Student: The target is a DNA-binding MarR family transcriptional regulator from Rikenellaceae: MNSICKLKDIYKALHEFEASFLKQYGITVNEGIILCMLGDGPLKVGDICADCSLSNSRLSKVLGSLEKKGYVQRTIDPNDRRVVMVELTPIGIEKRSTMSEEQVCIPDALSKLLEK

The starting minibinder is: HEQLDLKLFIIAKLKTIINFLNSAAEMRKNQGVGRMDRETAAKLAAFAERLAGEEREVAREVARELGTPPPN

Structure prediction before any mutation:
């Protein structure tokens, strides 16, 4: 009924999901997206950018954070030296596998907002 | 008004979470391992679709407030 109150409840529930995700996995949601995308092998940076709808600046920061954590590495495309590829490290493969085995925690606040 | 700013923040957060849920569902489909992985992928995709419905509703409210055509 009061749209501002509903919007504030939605915002709080989404914030709680993001905080819960970070606490559970030790990475941000955007970092998790990148790890999921890389599961089938290396991807070009440009393809990641197009698929995740992040700006080049935001993607560079997310990839830098993942690389610092040891989850990804950047390589040069063997077929085109102008192209940067991103791939999972062995630790990144283990991290993605752990995420795949764990149930995604959806906070009660968000579940209740999405019920009838 | 500050209500518009809140709607824009909500849309951005919804898109991020929807992208993750769809990526996680796709990851489980590509593993190709047993019925449980496909059931998990279906649950994630269904939740992402519920969130996408909410994102579209808020996006239509924003479009109406800005006098632009609503998104698909």
């Amino acid at each position: 009924m009061n749209s501002i109150c509903k919007l504030k409840d939605i915002y709080k529930a989404l914030h709680e999901f993001e905080a819960s995700f970070l606490k559970q996995y030790g990475i941000t949601v955007n970092e998790g997206i990148i790890l999921c995308m890389l599961g089938d092998g290396p991807l070009k940076v440009g393809d990641i950018c197009a698929d995740c709808s992040l700006s080049n600046s935001r993607l560079s920061k997310v990839l830098g954070s993942l690389e610092k954590k040891g989850y990804v590495q950047r390589t040069i495309d063997p077929n085109d030296r102008r192209v940067v590829m991103v791939e999972l490290t062995p630790i990144g493969i283990e991290k993605r596998s752990t995420m795949s085995e764990e149930q995604v925690c959806i906070p009660d606040a968000l579940s209740k907002l999405l019920e009838k | 008004h500050e209500q518009l700013d809140l709607k824009l923040f909500i849309i951005a957060k919804l898109k991020t979470i929807i992208n993750f849920l769809n990526s996680a569902a796709e990851m489980r489909k590509n593993q190709g391992v047993g019925r449980m992985d496909r059931e998990t992928a279906a649950k994630l995709a269904a939740f992402a679709e519920r969130l996408a419905g909410e994102e579209r509703e808020v996006a239509r409210e924003v479009a109406r407030e800005l006098g632009t055509p609503p998104p698909n």

Tutor: Every structure and change in binding here comes from a computational model, and none is measured.

Student: The binder's L51, in helix 2, rests against target L114. Is L51I a predicted upgrade over the starting design?

Tutor: No, it's a predicted downgrade. I51 meets target I10 instead, the binder shifts, and its Q3 and L6 lose contacts. Isoleucine branches closer to the backbone, which may disturb how the helix sits.

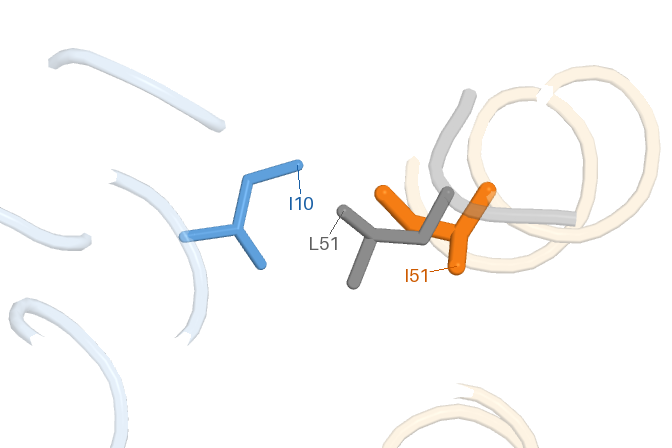
L51I near target I10, with the old side chain gray, the new one orange and target residues blue. In every panel, a dashed line is a polar contact in that particular model; a bond that most other predictions lack is treated as absent in the text.

Student: In helix 1, binder L6 touches target L7, K8 and Y11, while binder I17 touches target L14 and F17. How would binding shift with L6N and I17F?

Tutor: It would likely weaken, and the model cannot place the binder with confidence. Asparagine removes hydrophobic surface and phenylalanine may crowd its site, so either could be responsible.

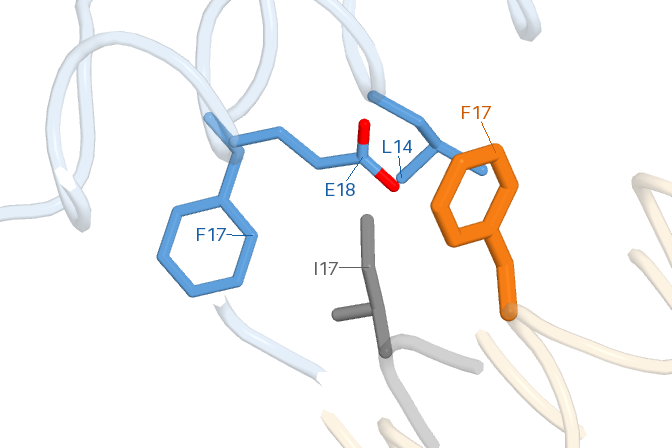
I17F with target L14, F17 and E18.

Student: Suppose I order L6I alone, changing that leucine beside target L7, K8 and Y11. Should it bind better or worse?

Tutor: Neither; the prediction is about the same. I6 keeps no consistent contact, which suggests this leucine contributes little. The starting sequence remains the working design.

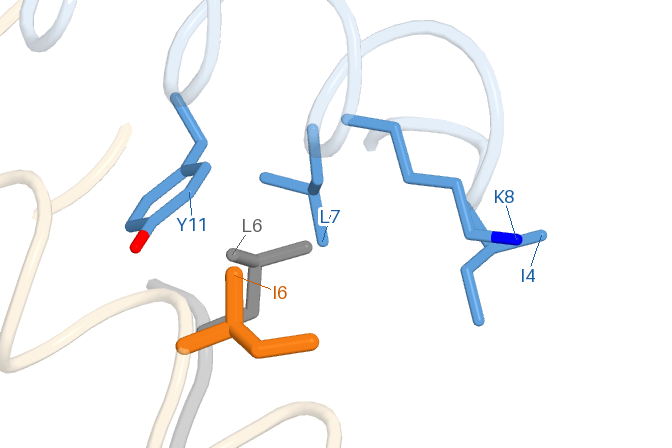
L6I with target I4, L7, K8 and Y11.

Student: Binder D37, in helix 2, has no stable contact with the target. In what direction, if any, would D37Y move binding?

Tutor: Upward, the model predicts. Y37 lies against target V104 and hydrogen-bonds to its backbone. Tyrosine probably suits this loop because it reaches farther than aspartate and offers both a nonpolar ring and a hydroxyl. D37Y joins the working design.

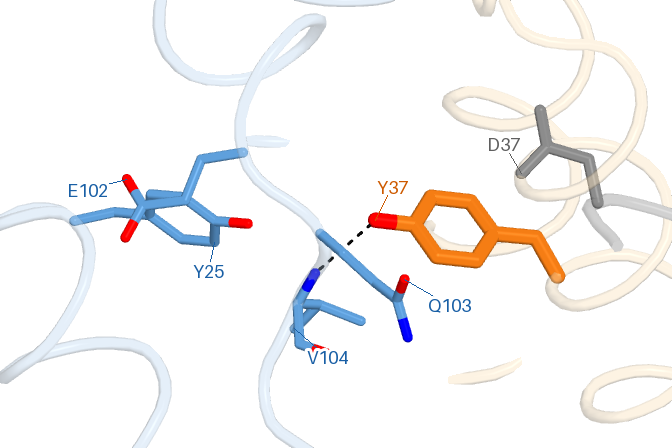
D37Y with target Y25, E102, Q103 and V104.

Student: Binder I17 now leans on target F17. Does I17L strengthen binding?

Tutor: No, predicted binding gets weaker. L17 still touches target F17, so the contacts offer little explanation. The site may be sensitive to side-chain shape, and we keep isoleucine.

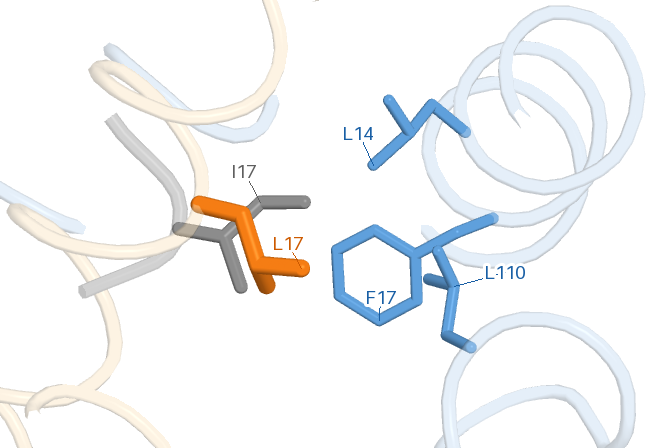
I17L with target L14, F17 and L110.

Student: Binder L6 still meets target L7, K8 and Y11, and K43 in helix 2 meets target L114. How is binding affected by L6I with K43V?

Tutor: Negatively, in the model. I6 retains target L7 and K8 but loses Y11, and V43 still reaches L114. Since L6I was neutral earlier, suspicion falls on valine, a poorer helix former, but this candidate doesn't isolate it.

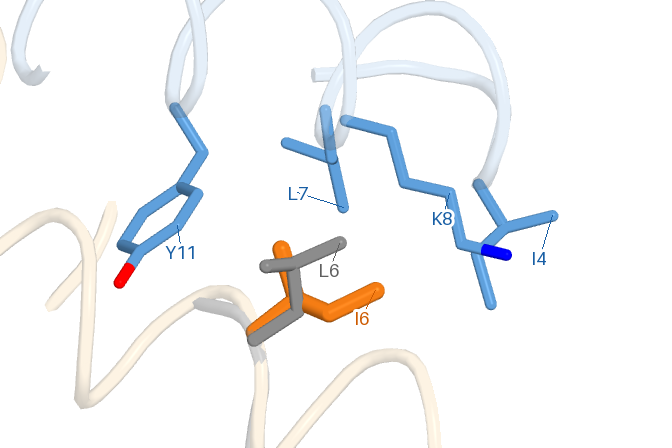
L6I with target I4, L7, K8 and Y11.

Student: Binder A24, in helix 1, only grazes target C36. Is A24S an upgrade over the working design?

Tutor: No, it's a computed downgrade. S24 makes the same marginal contact, which doesn't explain the drop. Serine may be less favorable for the helix, or its hydroxyl may lack a partner.

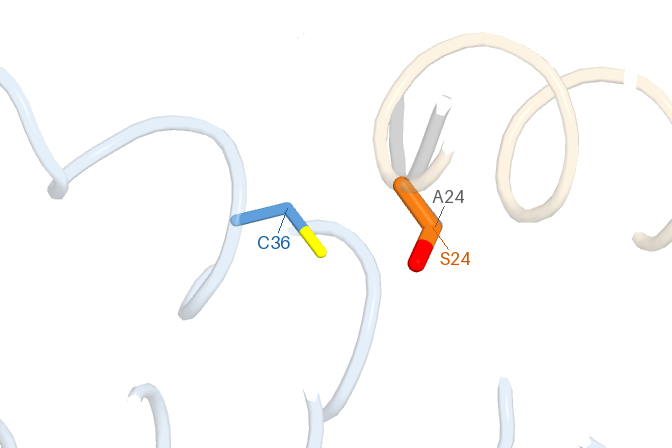
A24S beside target C36.

Student: In helix 1, binder F20 nestles among target F21, V29, G32, I33, C36 and M99, and S23 touches target C36. How would binding shift with F20Y and S23R?

Tutor: It would probably strengthen. Y20 keeps the same neighbors, while R23 holds C36, reaches target M37 and forms a salt bridge with target D51. That longer reach is a plausible reason, though neither replacement can be credited separately. Both enter the working design.

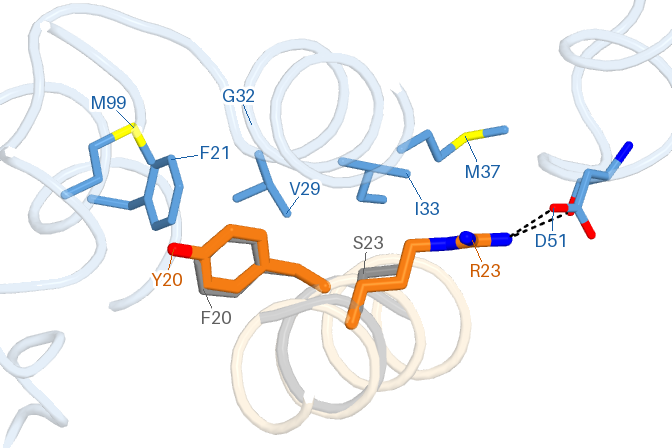
F20Y and S23R with target F21, V29, G32, I33, M37, D51 and M99.

Student: Binder K7, early in helix 1, lies against target L7. If I order K7Y, should I expect better or worse binding?

Tutor: Better; predicted binding improves. Y7 keeps target L7 and hydrogen-bonds to the backbone of target N2. Binder E54 and E57 also gain contact with target M1, and E54 bonds to N2. The ring may help settle the target's N-terminus against both helices. We carry K7Y forward.

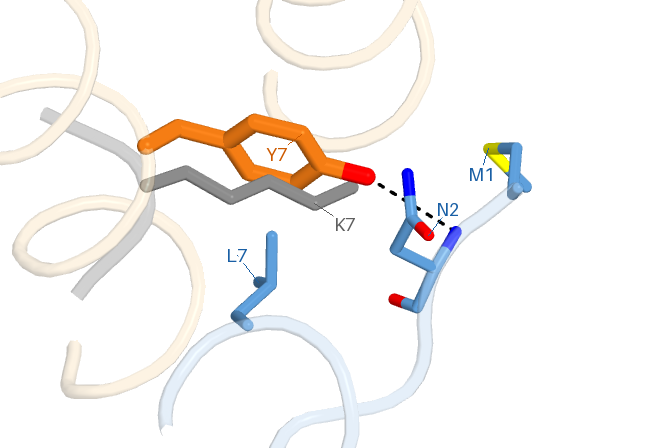
K7Y with target M1, N2 and L7.

Student: Binder L6 now touches target L7 and K8, and L44 in helix 2 touches target L114. Which way would L6F with L44T move binding?

Tutor: Neither way; the prediction stays put. F6 adds target Y11 and T44 keeps L114, but binder Q3 and Y7 lose their hydrogen bonds to target N2. Gains and losses may cancel, and neither replacement is kept.

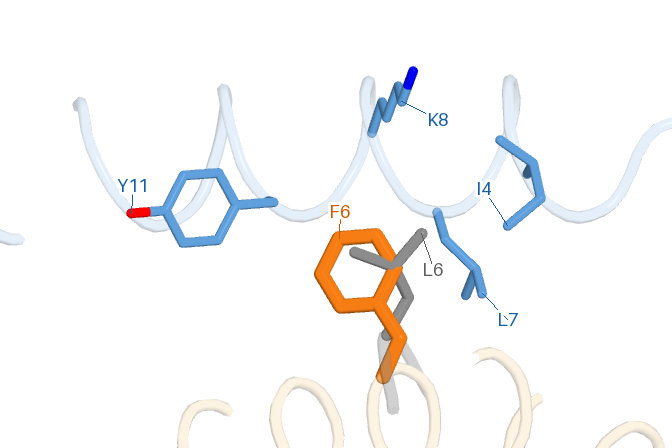
L6F with target I4, L7, K8 and Y11.

Student: Binder Y7 touches target L7 and bonds to the backbone of target N2. Does Y7I strengthen binding?

Tutor: No, it's expected to weaken it. I7 retains target L7 but cannot make that side-chain hydrogen bond, and binder E57 lets go of target M1. The previous candidate lost the bond without an overall penalty, so the ring's size and shape probably matter too.

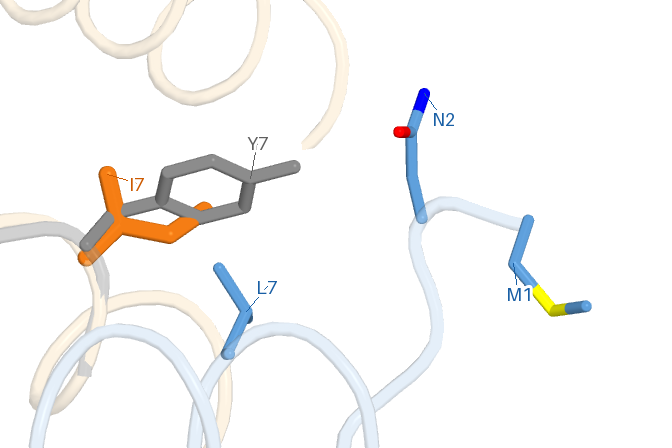
Y7I with target M1, N2 and L7.

Student: Binder F47, in helix 2, sits against target I10. How is binding affected by F47L?

Tutor: It isn't, really, according to the model. L47 also meets target I10, so a smaller hydrophobic side chain seems sufficient. With no gain, F47 stays.

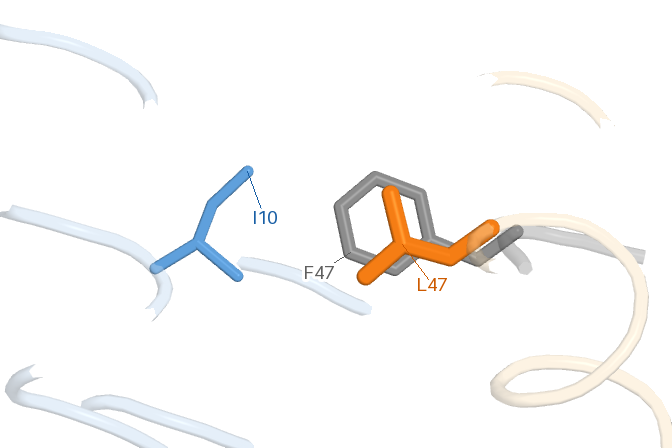
F47L beside target I10.

Student: Binder R28, in the loop between helices, touches target S100 and hydrogen-bonds to the backbone of S100 and E102. Is R28N an upgrade?

Tutor: No, it's a sideways move in the prediction. N28 bonds to the same backbone positions, suggesting that they don't need a positive charge. The working design is unchanged.

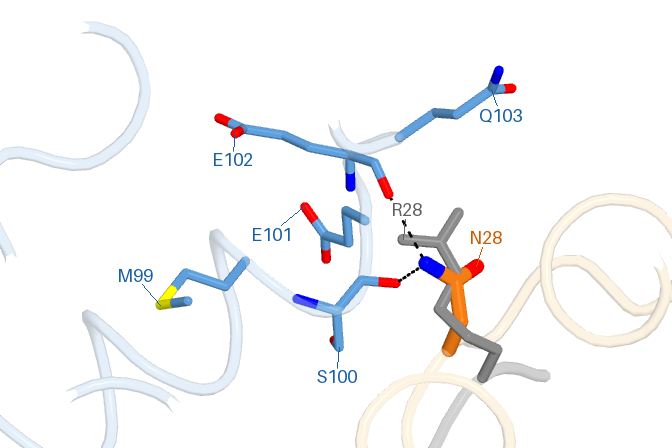
R28N with target M99, S100, E101, E102 and Q103.

Student: Binder M27, at the end of helix 1, rests on target R96. How would binding shift with M27I?

Tutor: It would probably not shift. I27 also touches R96, and either side chain can presumably cover the nonpolar part of that arginine. We keep methionine.

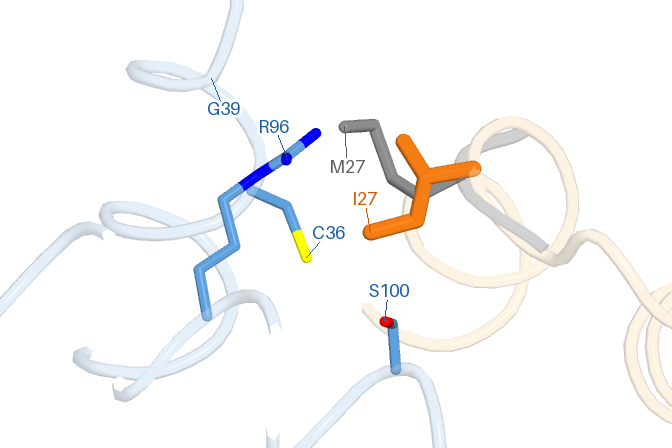
M27I with target C36, G39, R96 and S100.

Student: Binder E54, in helix 2, touches target M1 and hydrogen-bonds to target N2. Would an E54I variant bind better or worse?

Tutor: Worse; computed binding drops. I54 finds no lasting contact, binder Q3 and Y7 lose their bonds to N2, and binder E2 loses its salt bridge with target K8. Glutamate's reach and polar tip probably help organize this end of the interface.

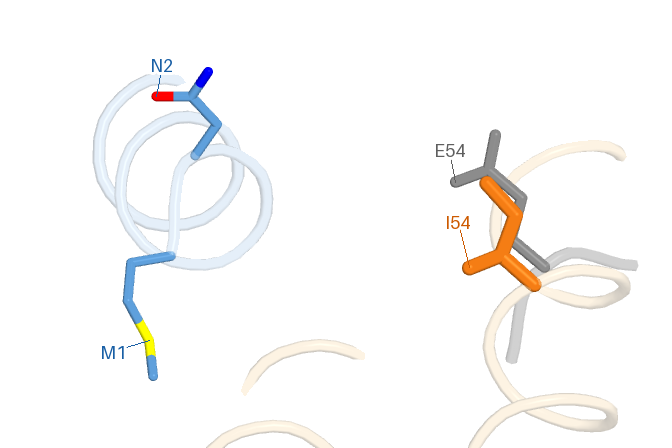
E54I with target M1 and N2.

Student: Binder Y20 sits among target F21, V29, G32, I33, C36 and M99, while E57 in helix 2 touches target M1. Where would Y20D with E57P move binding?

Tutor: Sharply downward in the prediction, with no reliable placement of the binder. Aspartate puts a charge where a ring fills a hydrophobic pocket, and proline tends to break helices. Either or both could account for it.

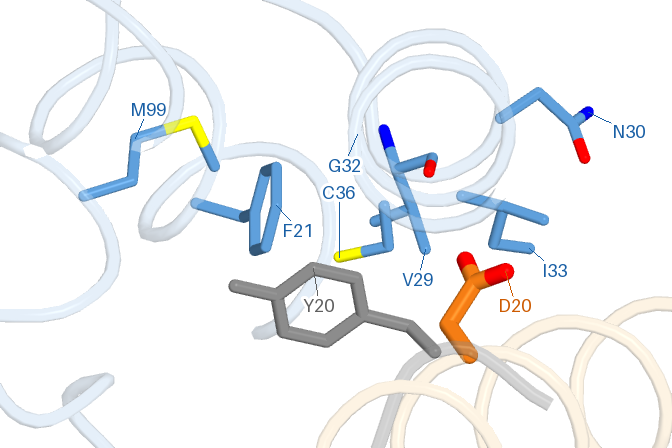
Y20D with target F21, V29, G32, I33, C36 and M99.

Student: Binder K15, in helix 1, makes no regular contact with the target. Does K15H strengthen binding?

Tutor: No, modelled binding stays about the same. H15 doesn't engage the target either, which probably explains the tolerance, although some contacts around target M1 and N2 slip. K15 stays.

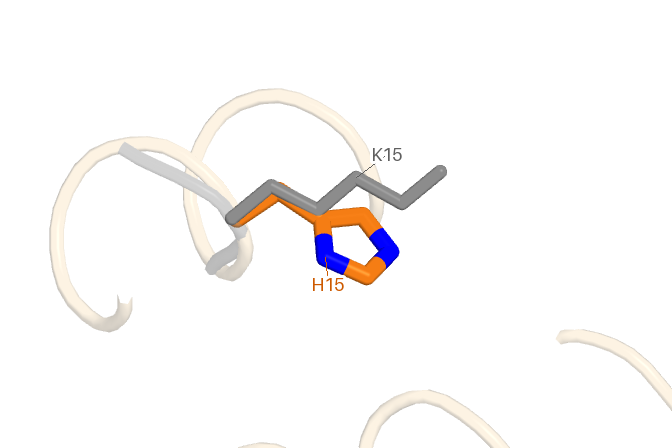
K15H, with no target residue close enough to be drawn.

Student: Binder R23 touches target C36 and M37 and pairs with D51, while binder R28 touches target S100 and bonds to the backbone there and at E102. How is binding affected by R23Y with R28P?

Tutor: Hardly at all, the model suggests. Y23 lies against target I33 and M37 without the salt bridge, and P28 merely brushes S100. The lost polar contacts may be dispensable, or the new packing may compensate. Neither replacement is kept.

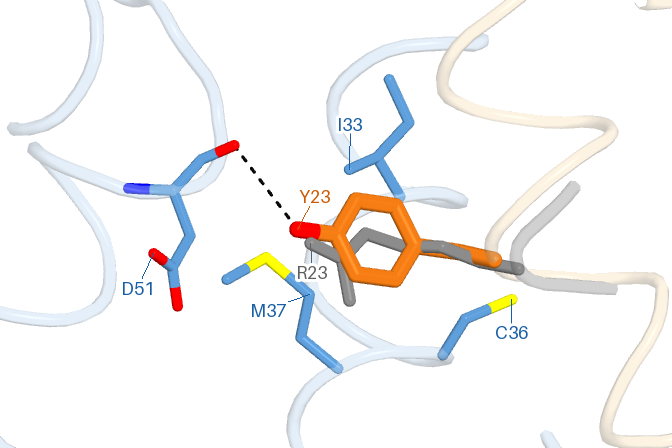
R23Y with target I33, C36, M37 and D51.

Student: Which design comes out best overall?

Tutor: The one carrying K7Y, F20Y, S23R and D37Y. It is predicted to bind far better than the start, with a confidently modelled interface. Its sequence is: HEQLDLYLFIIAKLKTIINYLNRAAEMRKNQGVGRMYRETAAKLAAFAERLAGEEREVAREVARELGTPPPN

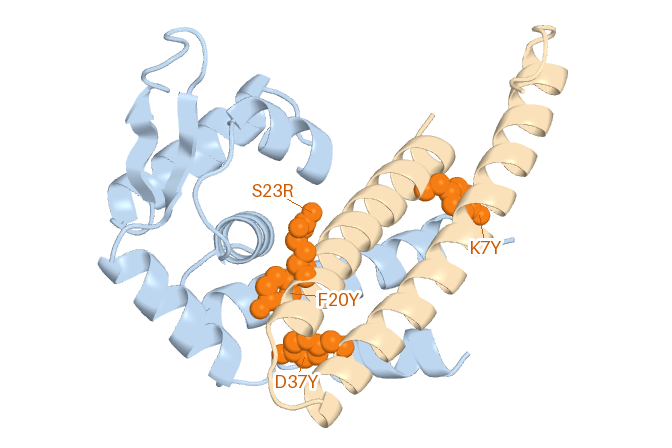
The whole final complex, with the target pale blue, the binder pale orange and side chains that differ from the start as orange spheres.

Student: What does this target want from a binder?

Tutor: The predictions favor a largely hydrophobic face on helix 1. An aromatic ring at binder position 20 fills the pocket around target F21, I33 and M99, and isoleucine at 17 meets target F17. Binder I10 touches target L7 through L14, and K13 pairs with target E18, though neither is varied here.

At the edges, they favor tyrosine at binder 37 for target V104, and tyrosine at 7 with glutamate at 54 for the target's N-terminus. A large side chain at 23 reaching target M37 appears useful, though the D51 salt bridge may be optional. Binder positions 6, 15, 27, 28 and 47 tolerate some replacements without predicted gain.

They disfavor isoleucine at binder 7, 51 or 54, leucine at 17 and serine at 24, so even conservative replacements can cost. A charge in the position 20 pocket and proline within helix 2 also look risky, although their effects are seen only together.